The starting design is a 126-residue nanobody that meets the bacterial small ribosomal subunit protein bS16 with all three CDR loops.

Target: MSTSMRLKRFGSKKRPDYRIVVMDSRSATNSRTIEEVGQYHPIAEKDKQVVLNVEKIKDWLAKGAQPSDTVKHLLNSNGVTITRTVQE

Starting nanobody: QVQLVESGGGLVQAGDSLRLSCAASGRTDDVVSMAWFRQAPGKEREFVAAIILIFNLTYYADSVRGRFTISKDNAKNTVNLRMNSLKSEDTAIYYCAAGDSLDGMLVSLAEVYDYWGQGTQVTVSS

Modelled complex:
């Protein structure tokens, strides 16, 4: 089963808001969400813009989920450093 | 709701540089990504470069990496493509594209972009 990890829009155009979701890659649509694993709030204060369920994200990536370009960026800039067990 | 106008195309010789510009107007606050695609006669449209504006994050096709640079000008709602070391293979109509959501899988895919310009011709003579 091929899966992807991508942003899914939940907000309006004036109030953009996103969830980080795992989806079935074989679907031609983005309506088949398997699991939500995080949030991206572009208009929030910086320390509240990105919410990651690091354990679920790592598990899905280990199973072969393919992250989108924007998810890769968000993980690298927020989750990779934090998830390296340097944070307690 | 977003209009894109390309400029800067023309006829140049191999080895020359050229700068393309894409000016966005209309509801430009909704634009989150911009890209350049190109189409040579008889060929499929291909990805050239993209920028995710909020992250200032850039992507390039392998064929142009190291030669082309995409950048934004926040003051003018303009995205530029500086093309150095031009080759005859770079001859094409160059299209500017823009997207209003970060939910695309890969910035290199045309379906990620909702708005398209009319295109500007770049011709590189040997």

Numbering runs sequentially along each chain, not by an antibody scheme. Every structure and effect on binding here comes from prediction, not measurement.

In the binder's CDR3, Leu102 rests against target Leu7, Tyr18, Tyr40 and Thr70, Asp100 forms a salt bridge with target Lys13, and Met105 lies across target Ser4, Arg6 and Gln66 to Ser68. From CDR2, Phe55 meets target Tyr40 and the helical His73 and Leu74. In CDR1, Asp30 leans on target Lys13. This design is our first reference, the running best on which each trial is built and against which it is judged.

## Trial 1: Y59N/V107P

The sequence containing Y59N/V107P is predicted to bind far more loosely. Binder Tyr59 (CDR2) and Val107 (CDR3) both contact target Asp69, the valine adding a backbone hydrogen bond. The variant has no reliable placement, so its contacts cannot be read. Proline lacks an amide hydrogen and may break that bond, though losing the tyrosine could also matter.

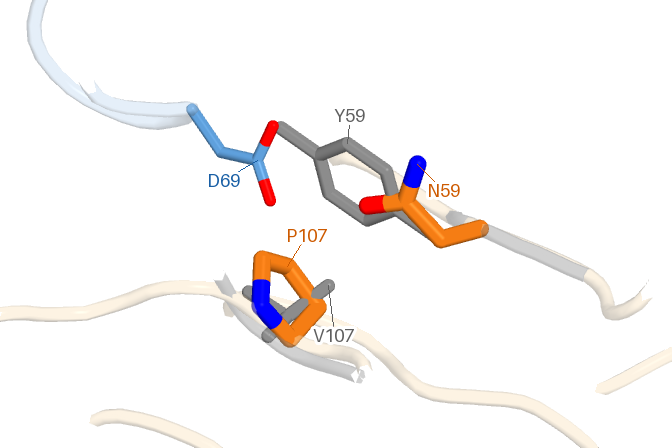
Y59N/V107P overlaid on the reference pose near target Asp69, with old side chains gray, new ones orange and target residues blue. Each close-up shows one of several predicted models, with close polar atoms joined by dashes; a bond that most other predictions lack is treated as absent in the text.

## Trial 2: R27L/Y59S/G104Y

R27L/Y59S/G104Y is expected to weaken binding greatly. Binder Arg27 (CDR1) only grazes target Lys14, as Gly104 (CDR3) does target Arg6 and Ser68. No convincing complex emerges. Tyrosine may crowd a loop that needs glycine's flexibility, while Ser59 gives up the ring against target Asp69.

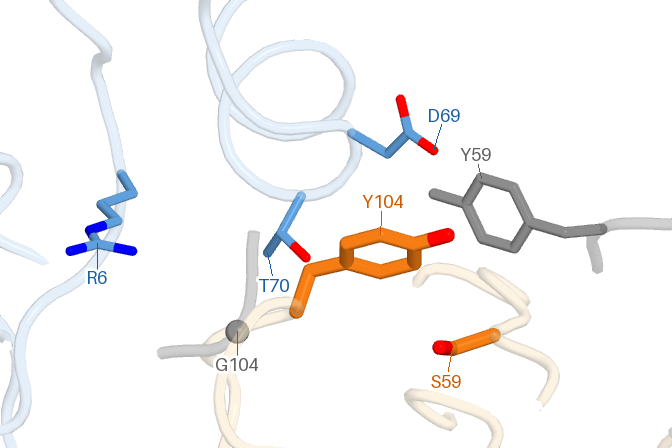
G104Y and Y59S with target Arg6, Asp69 and Thr70.

## Trial 3: F55D/D103E

Taken as a pair, F55D/D103E appears to disfavor predicted binding strongly. The docking becomes uncertain, plausibly because a carboxylate replaces the binder's ring on the largely nonpolar patch around target Tyr40 and Leu74. Binder Asp103, whose backbone hydrogen-bonds to target Arg6, lengthens at the same time.

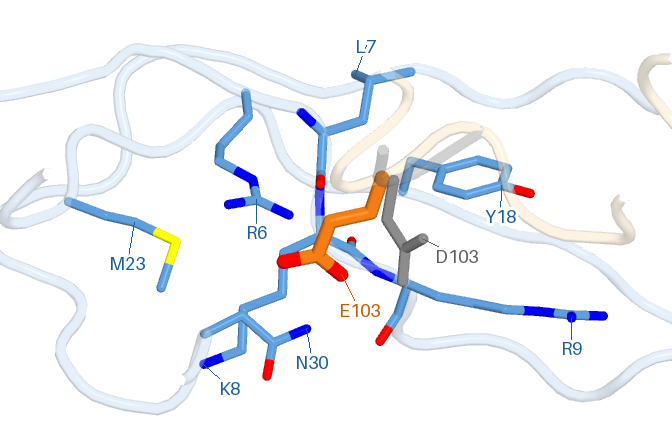
D103E overlaid on the reference pose near target Arg6, Lys8 and Arg9.

## Trial 4: F55L/D103A

With F55L/D103A applied, modelled binding is sharply reduced. Leucine keeps binder position 55 hydrophobic, yet no dependable pose results. The target patch may need a broader ring, or alanine may cost a useful negative charge near target Arg6.

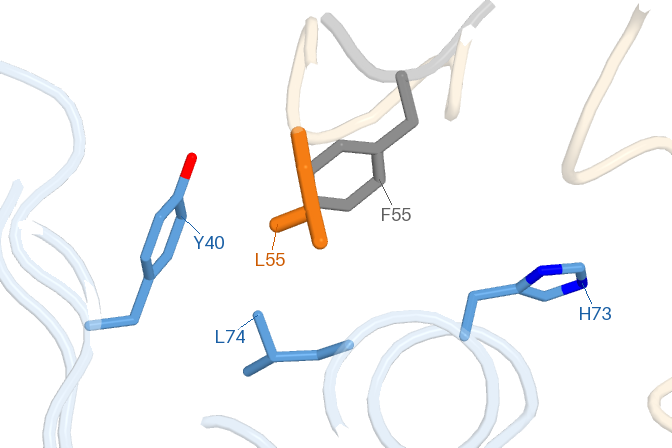
F55L with target Tyr40, His73 and Leu74.

## Trial 5: F55Q/D103M

The sequence containing F55Q/D103M is computed to bind much more loosely. Polar glutamine replaces the binder's ring and methionine removes the acid beside target Arg6, leaving the complex unresolved. Since both positions change again, their effects cannot be separated.

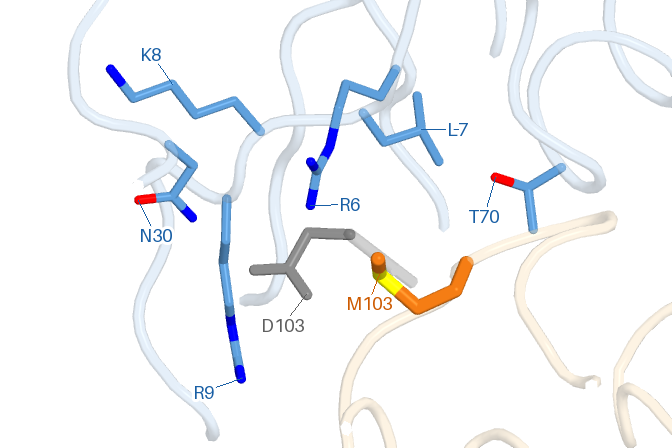
D103M overlaid on the reference pose near target Arg6, Arg9 and Thr70.

## Trial 6: Y59S/D103T

Y59S/D103T is expected to weaken binding severely. The binder keeps Phe55 but still finds no clear seat. That suggests a role for the tyrosine against target Asp69, the aspartate by target Arg6, or both.

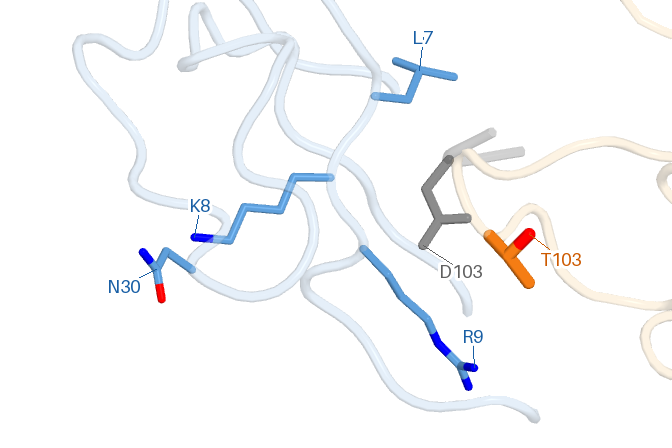
D103T with target Leu7, Lys8 and Arg9.

## Trial 7: D30N/D100F

Taken together, D30N/D100F appears to favor binding in the prediction, and the variant becomes the reference. Where binder Asp30 simply touched target Lys13, Asn30 hydrogen-bonds to the backbone of Lys13 and Lys14 and rests on Pro16. An amide can donate hydrogen bonds that a carboxylate cannot, which may suit this loop. Binder Phe100 trades the salt bridge for packing along target Arg9 and Lys13, and its backbone bond moves from Arg9 to Tyr18.

The whole pose shifts too. Binder Ile52 and Phe55 reach target Thr70, and binder Leu57 moves from target His73 to Asp69. Binder Leu102 loses its packing on target Thr70 and its backbone bond to Tyr18. Neither swap can be credited alone.

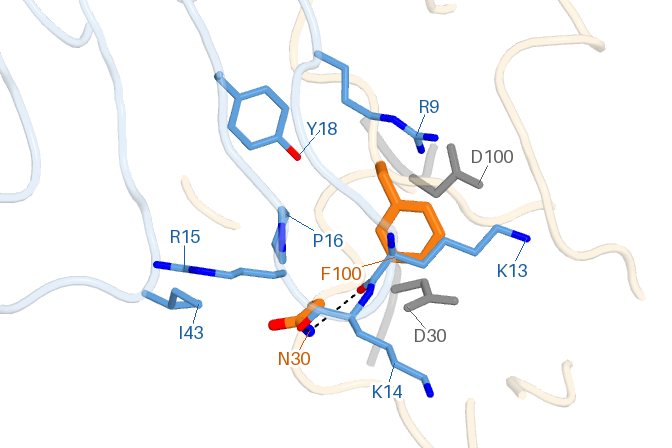
D100F and D30N with target Arg9, Lys13, Lys14, Pro16 and Tyr18.

## Trial 8: N30D/N56G/F100D

With N30D/N56G/F100D applied, predicted binding is greatly reduced. Both aspartates return, and no trustworthy pose remains. Losing binder Asn30's bonds to the target backbone may contribute. Binder Asn56 has no stable contact, but glycine there could loosen CDR2.

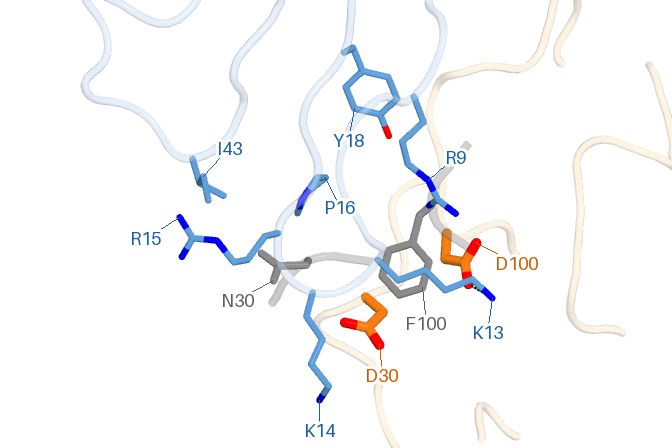
F100D and N30D with target Arg9, Lys13, Lys14 and Pro16.

## Trial 9: F55A/L106M

The sequence containing F55A/L106M is predicted to bind far less tightly. Binder Phe55 covers target Tyr40, Thr70, His73 and Leu74, whereas Leu106 in CDR3 merely brushes target Arg6. The variant cannot be placed reliably, and the missing ring seems the likelier cause.

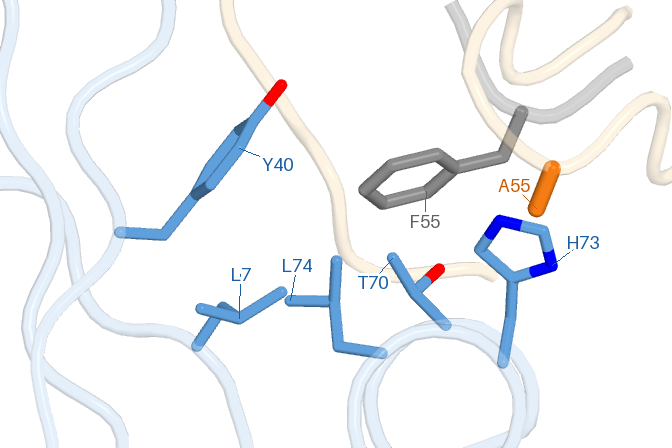
F55A with target Tyr40, Thr70, His73 and Leu74.

## Trial 10: Y59D/D103R

Y59D/D103R is expected to weaken binding drastically. In this reference, binder Asp103 forms a salt bridge with target Arg6, and binder Tyr59 lightly touches target Asp69 and Thr70. The swaps would put like charges beside both Arg6 and Asp69, so repulsion may explain why no clear pose survives.

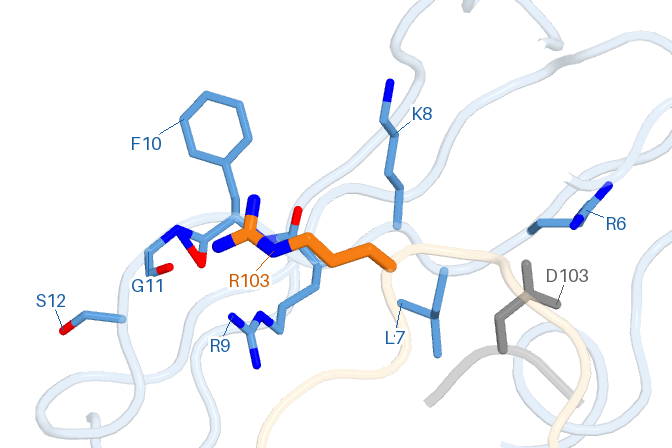
D103R overlaid on the reference pose near target Arg6, Lys8 and Arg9.

## Trial 11: R27K/Y59H/L102D

Taken as a set, R27K/Y59H/L102D appears to disfavor modelled binding heavily. Lys27 keeps the binder's positive charge near target Lys14, and His59 alters a light contact. The variant's placement is uncertain, most plausibly because Asp102 brings a charge to where leucine nestled among target Leu7, Tyr18 and Tyr40.

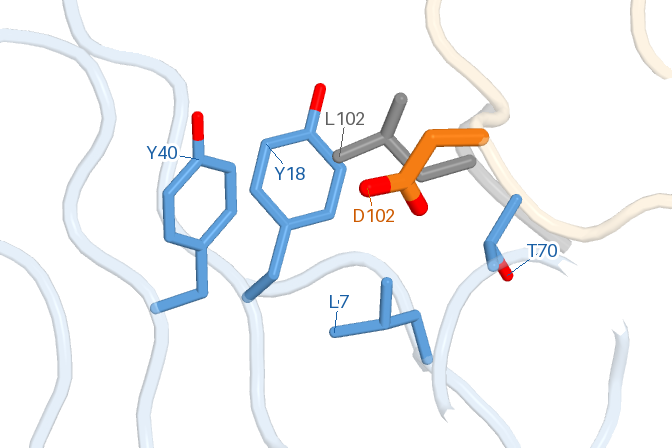
L102D overlaid on the reference pose among target Leu7, Tyr18, Tyr40 and Thr70.

## Trial 12: L102D/Y115W

With L102D/Y115W applied, computed binding is much reduced. Binder Tyr115 in CDR3 only skims target Lys13. Asp102 again accompanies an undefined complex, now with a different partner swap, which strengthens the inference that its site needs a hydrophobic group.

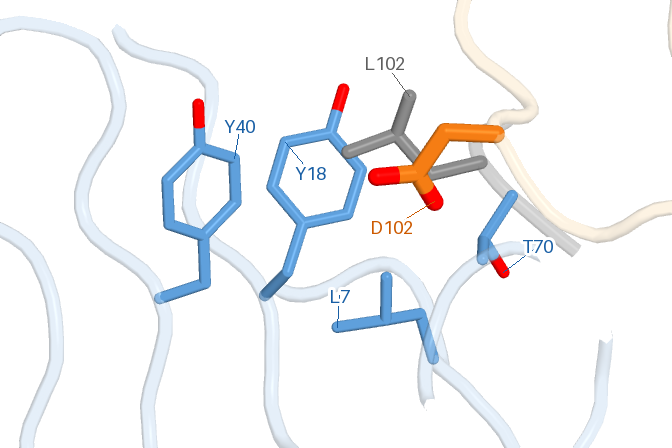
L102D laid onto the reference pose beside target Leu7, Tyr18, Tyr40 and Thr70.

## Trial 13: S33N/L102V/L106S

The sequence containing S33N/L102V/L106S is predicted to bind much more weakly. Binder Ser33 (CDR1) has no lasting contact and Leu106 very little, yet no credible pose remains. Valine may be too short to fill Leu102's place, though the other swaps could disturb the loops.

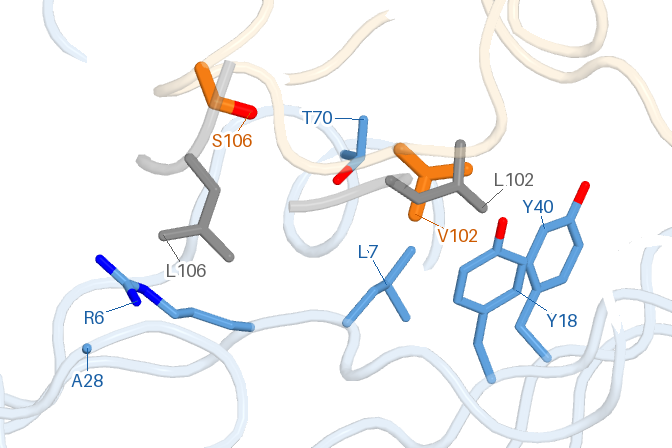
L102V and L106S with target Arg6, Leu7, Tyr18 and Tyr40.

## Trial 14: V32M/I54N/L57I

V32M/I54N/L57I is expected to improve binding, and all three swaps enter the reference. In CDR1, Val32 hardly reached target Tyr18, while the longer Met32 settles on target Pro42. In CDR2, Asn54 gives up isoleucine's contact with target Tyr40, and Ile57 keeps leucine's contacts with target Asp69 and Thr70. Binder Phe100 also gains target Pro16. The added nonpolar packing on prolines may outweigh the lost contact.

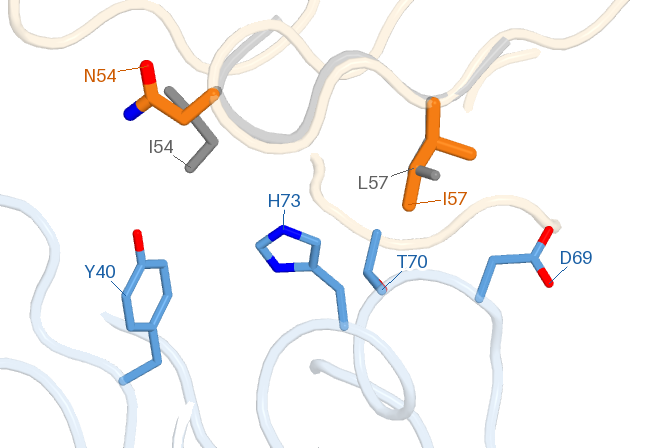
L57I and I54N with target Tyr40, Asp69, Thr70 and His73.

## Trial 15: F55S/F100Y/L102V

Taken together, F55S/F100Y/L102V appears to disfavor predicted binding strongly. Binder Phe55 and Leu102 both shrink, probably stripping the packing around target Tyr40, and the docking turns unreliable. Any effect of the hydroxyl added at binder position 100 is obscured.

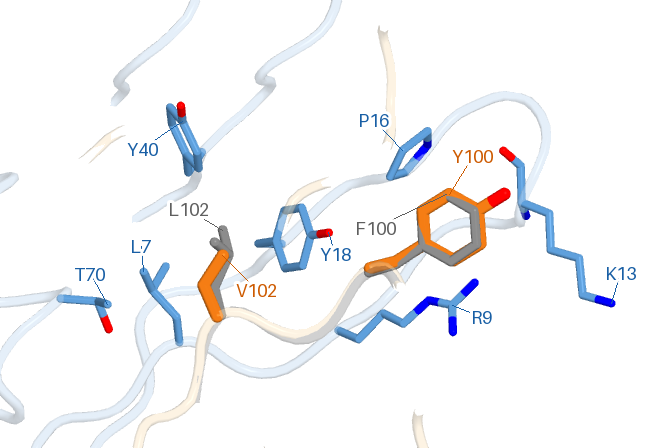
F100Y and L102V overlaid on the reference pose near target Leu7, Arg9, Tyr18 and Tyr40.

## Trial 16: N30S/F100D

With N30S/F100D applied, modelled binding falls steeply. Serine may be too short to reproduce binder Asn30's bond to the target Lys14 backbone, and Asp100 removes the ring lying on target Arg9, Lys13 and Pro16. No firm pose shows which change matters.

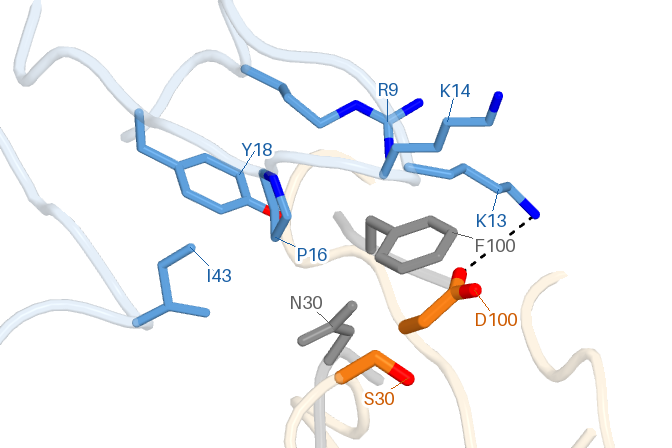
F100D and N30S with target Arg9, Lys13, Lys14 and Pro16.

## Trial 17: S33T/F100D/M105F

The sequence containing S33T/F100D/M105F is predicted to bind more tightly and becomes the reference. Binder Asp100 loses the ring's contacts with target Lys13 and Pro16, but gains a salt bridge to Arg9 and keeps the backbone bond to Tyr18. Binder Phe105 spreads over target Ser4, Arg6 and Ser68, where methionine had retained only Arg6. Thr33, like serine before it, makes no persistent contact.

Elsewhere, binder Asn30 gains a hydrogen bond to target Arg9 and loses the one to Lys14. Binder Met32 adds target Pro16, binder Tyr59 hydrogen-bonds to target Asp69, and binder Asp114 leaves target Lys13. F100D also featured in two large predicted losses, both lacking Asn30, so its effect may depend on that neighbor or be offset by Phe105.

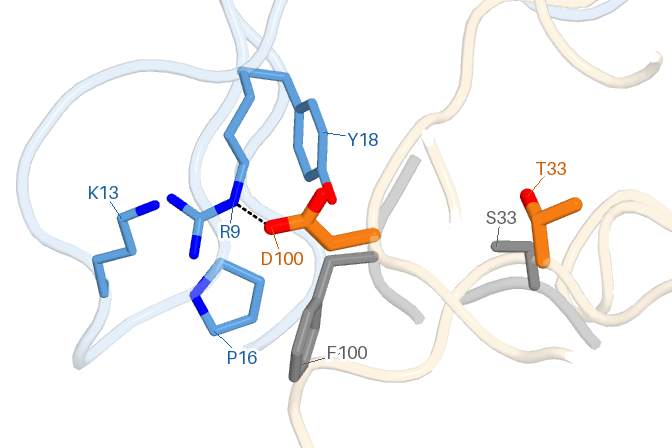
F100D and S33T with target Arg9, Lys13, Pro16 and Tyr18.

## The final design

The best design overall comes from trial 17: QVQLVESGGGLVQAGDSLRLSCAASGRTDNVMTMAWFRQAPGKEREFVAAIILNFNITYYADSVRGRFTISKDNAKNTVNLRMNSLKSEDTAIYYCAAGDSLDGFLVSLAEVYDYWGQGTQVTVSS

It carries D30N/V32M/S33T/I54N/L57I/M105F, with position 100 back at aspartate. Its predicted binding is far better than the start's, though confidence in the interface is only moderate.

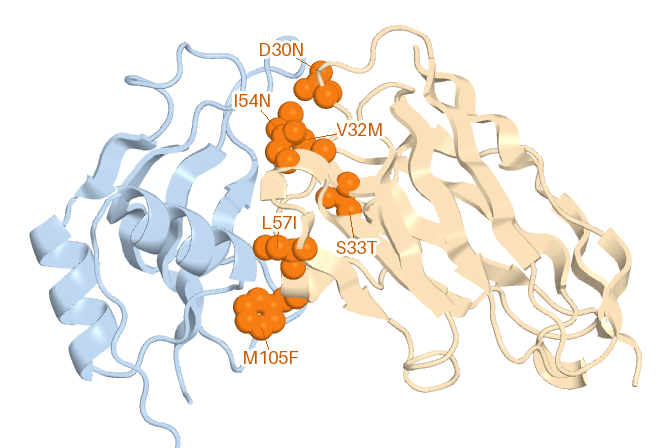
The final complex, with the target pale blue, the binder pale orange and side chains that differ from the start as orange spheres.

## What the target wants

The predictions favor a hydrophobic center, with binder Phe55 against target Tyr40 and the adjoining helix, and binder Leu102 among target Leu7, Tyr18 and Tyr40. Around it they favor partners for the target's arginines: an aspartate at 103 and an aromatic ring at 105 for Arg6, and an amide at 30 with aspartate or phenylalanine at 100, depending on context, for Arg9. At the edges, a long nonpolar side chain at binder 32 reaches target Pro16 and Pro42, while binder Ile52, Ile57 and Tyr59 cover target Asp69 and Thr70.

Because the swaps always come in groups, each preference is an inference. With that caution, the predictions argue against smaller or polar residues at binder 55 and 102, against replacing Asn30, Tyr59 or Asp103, and against placing like charges beside target Arg6 and Asp69.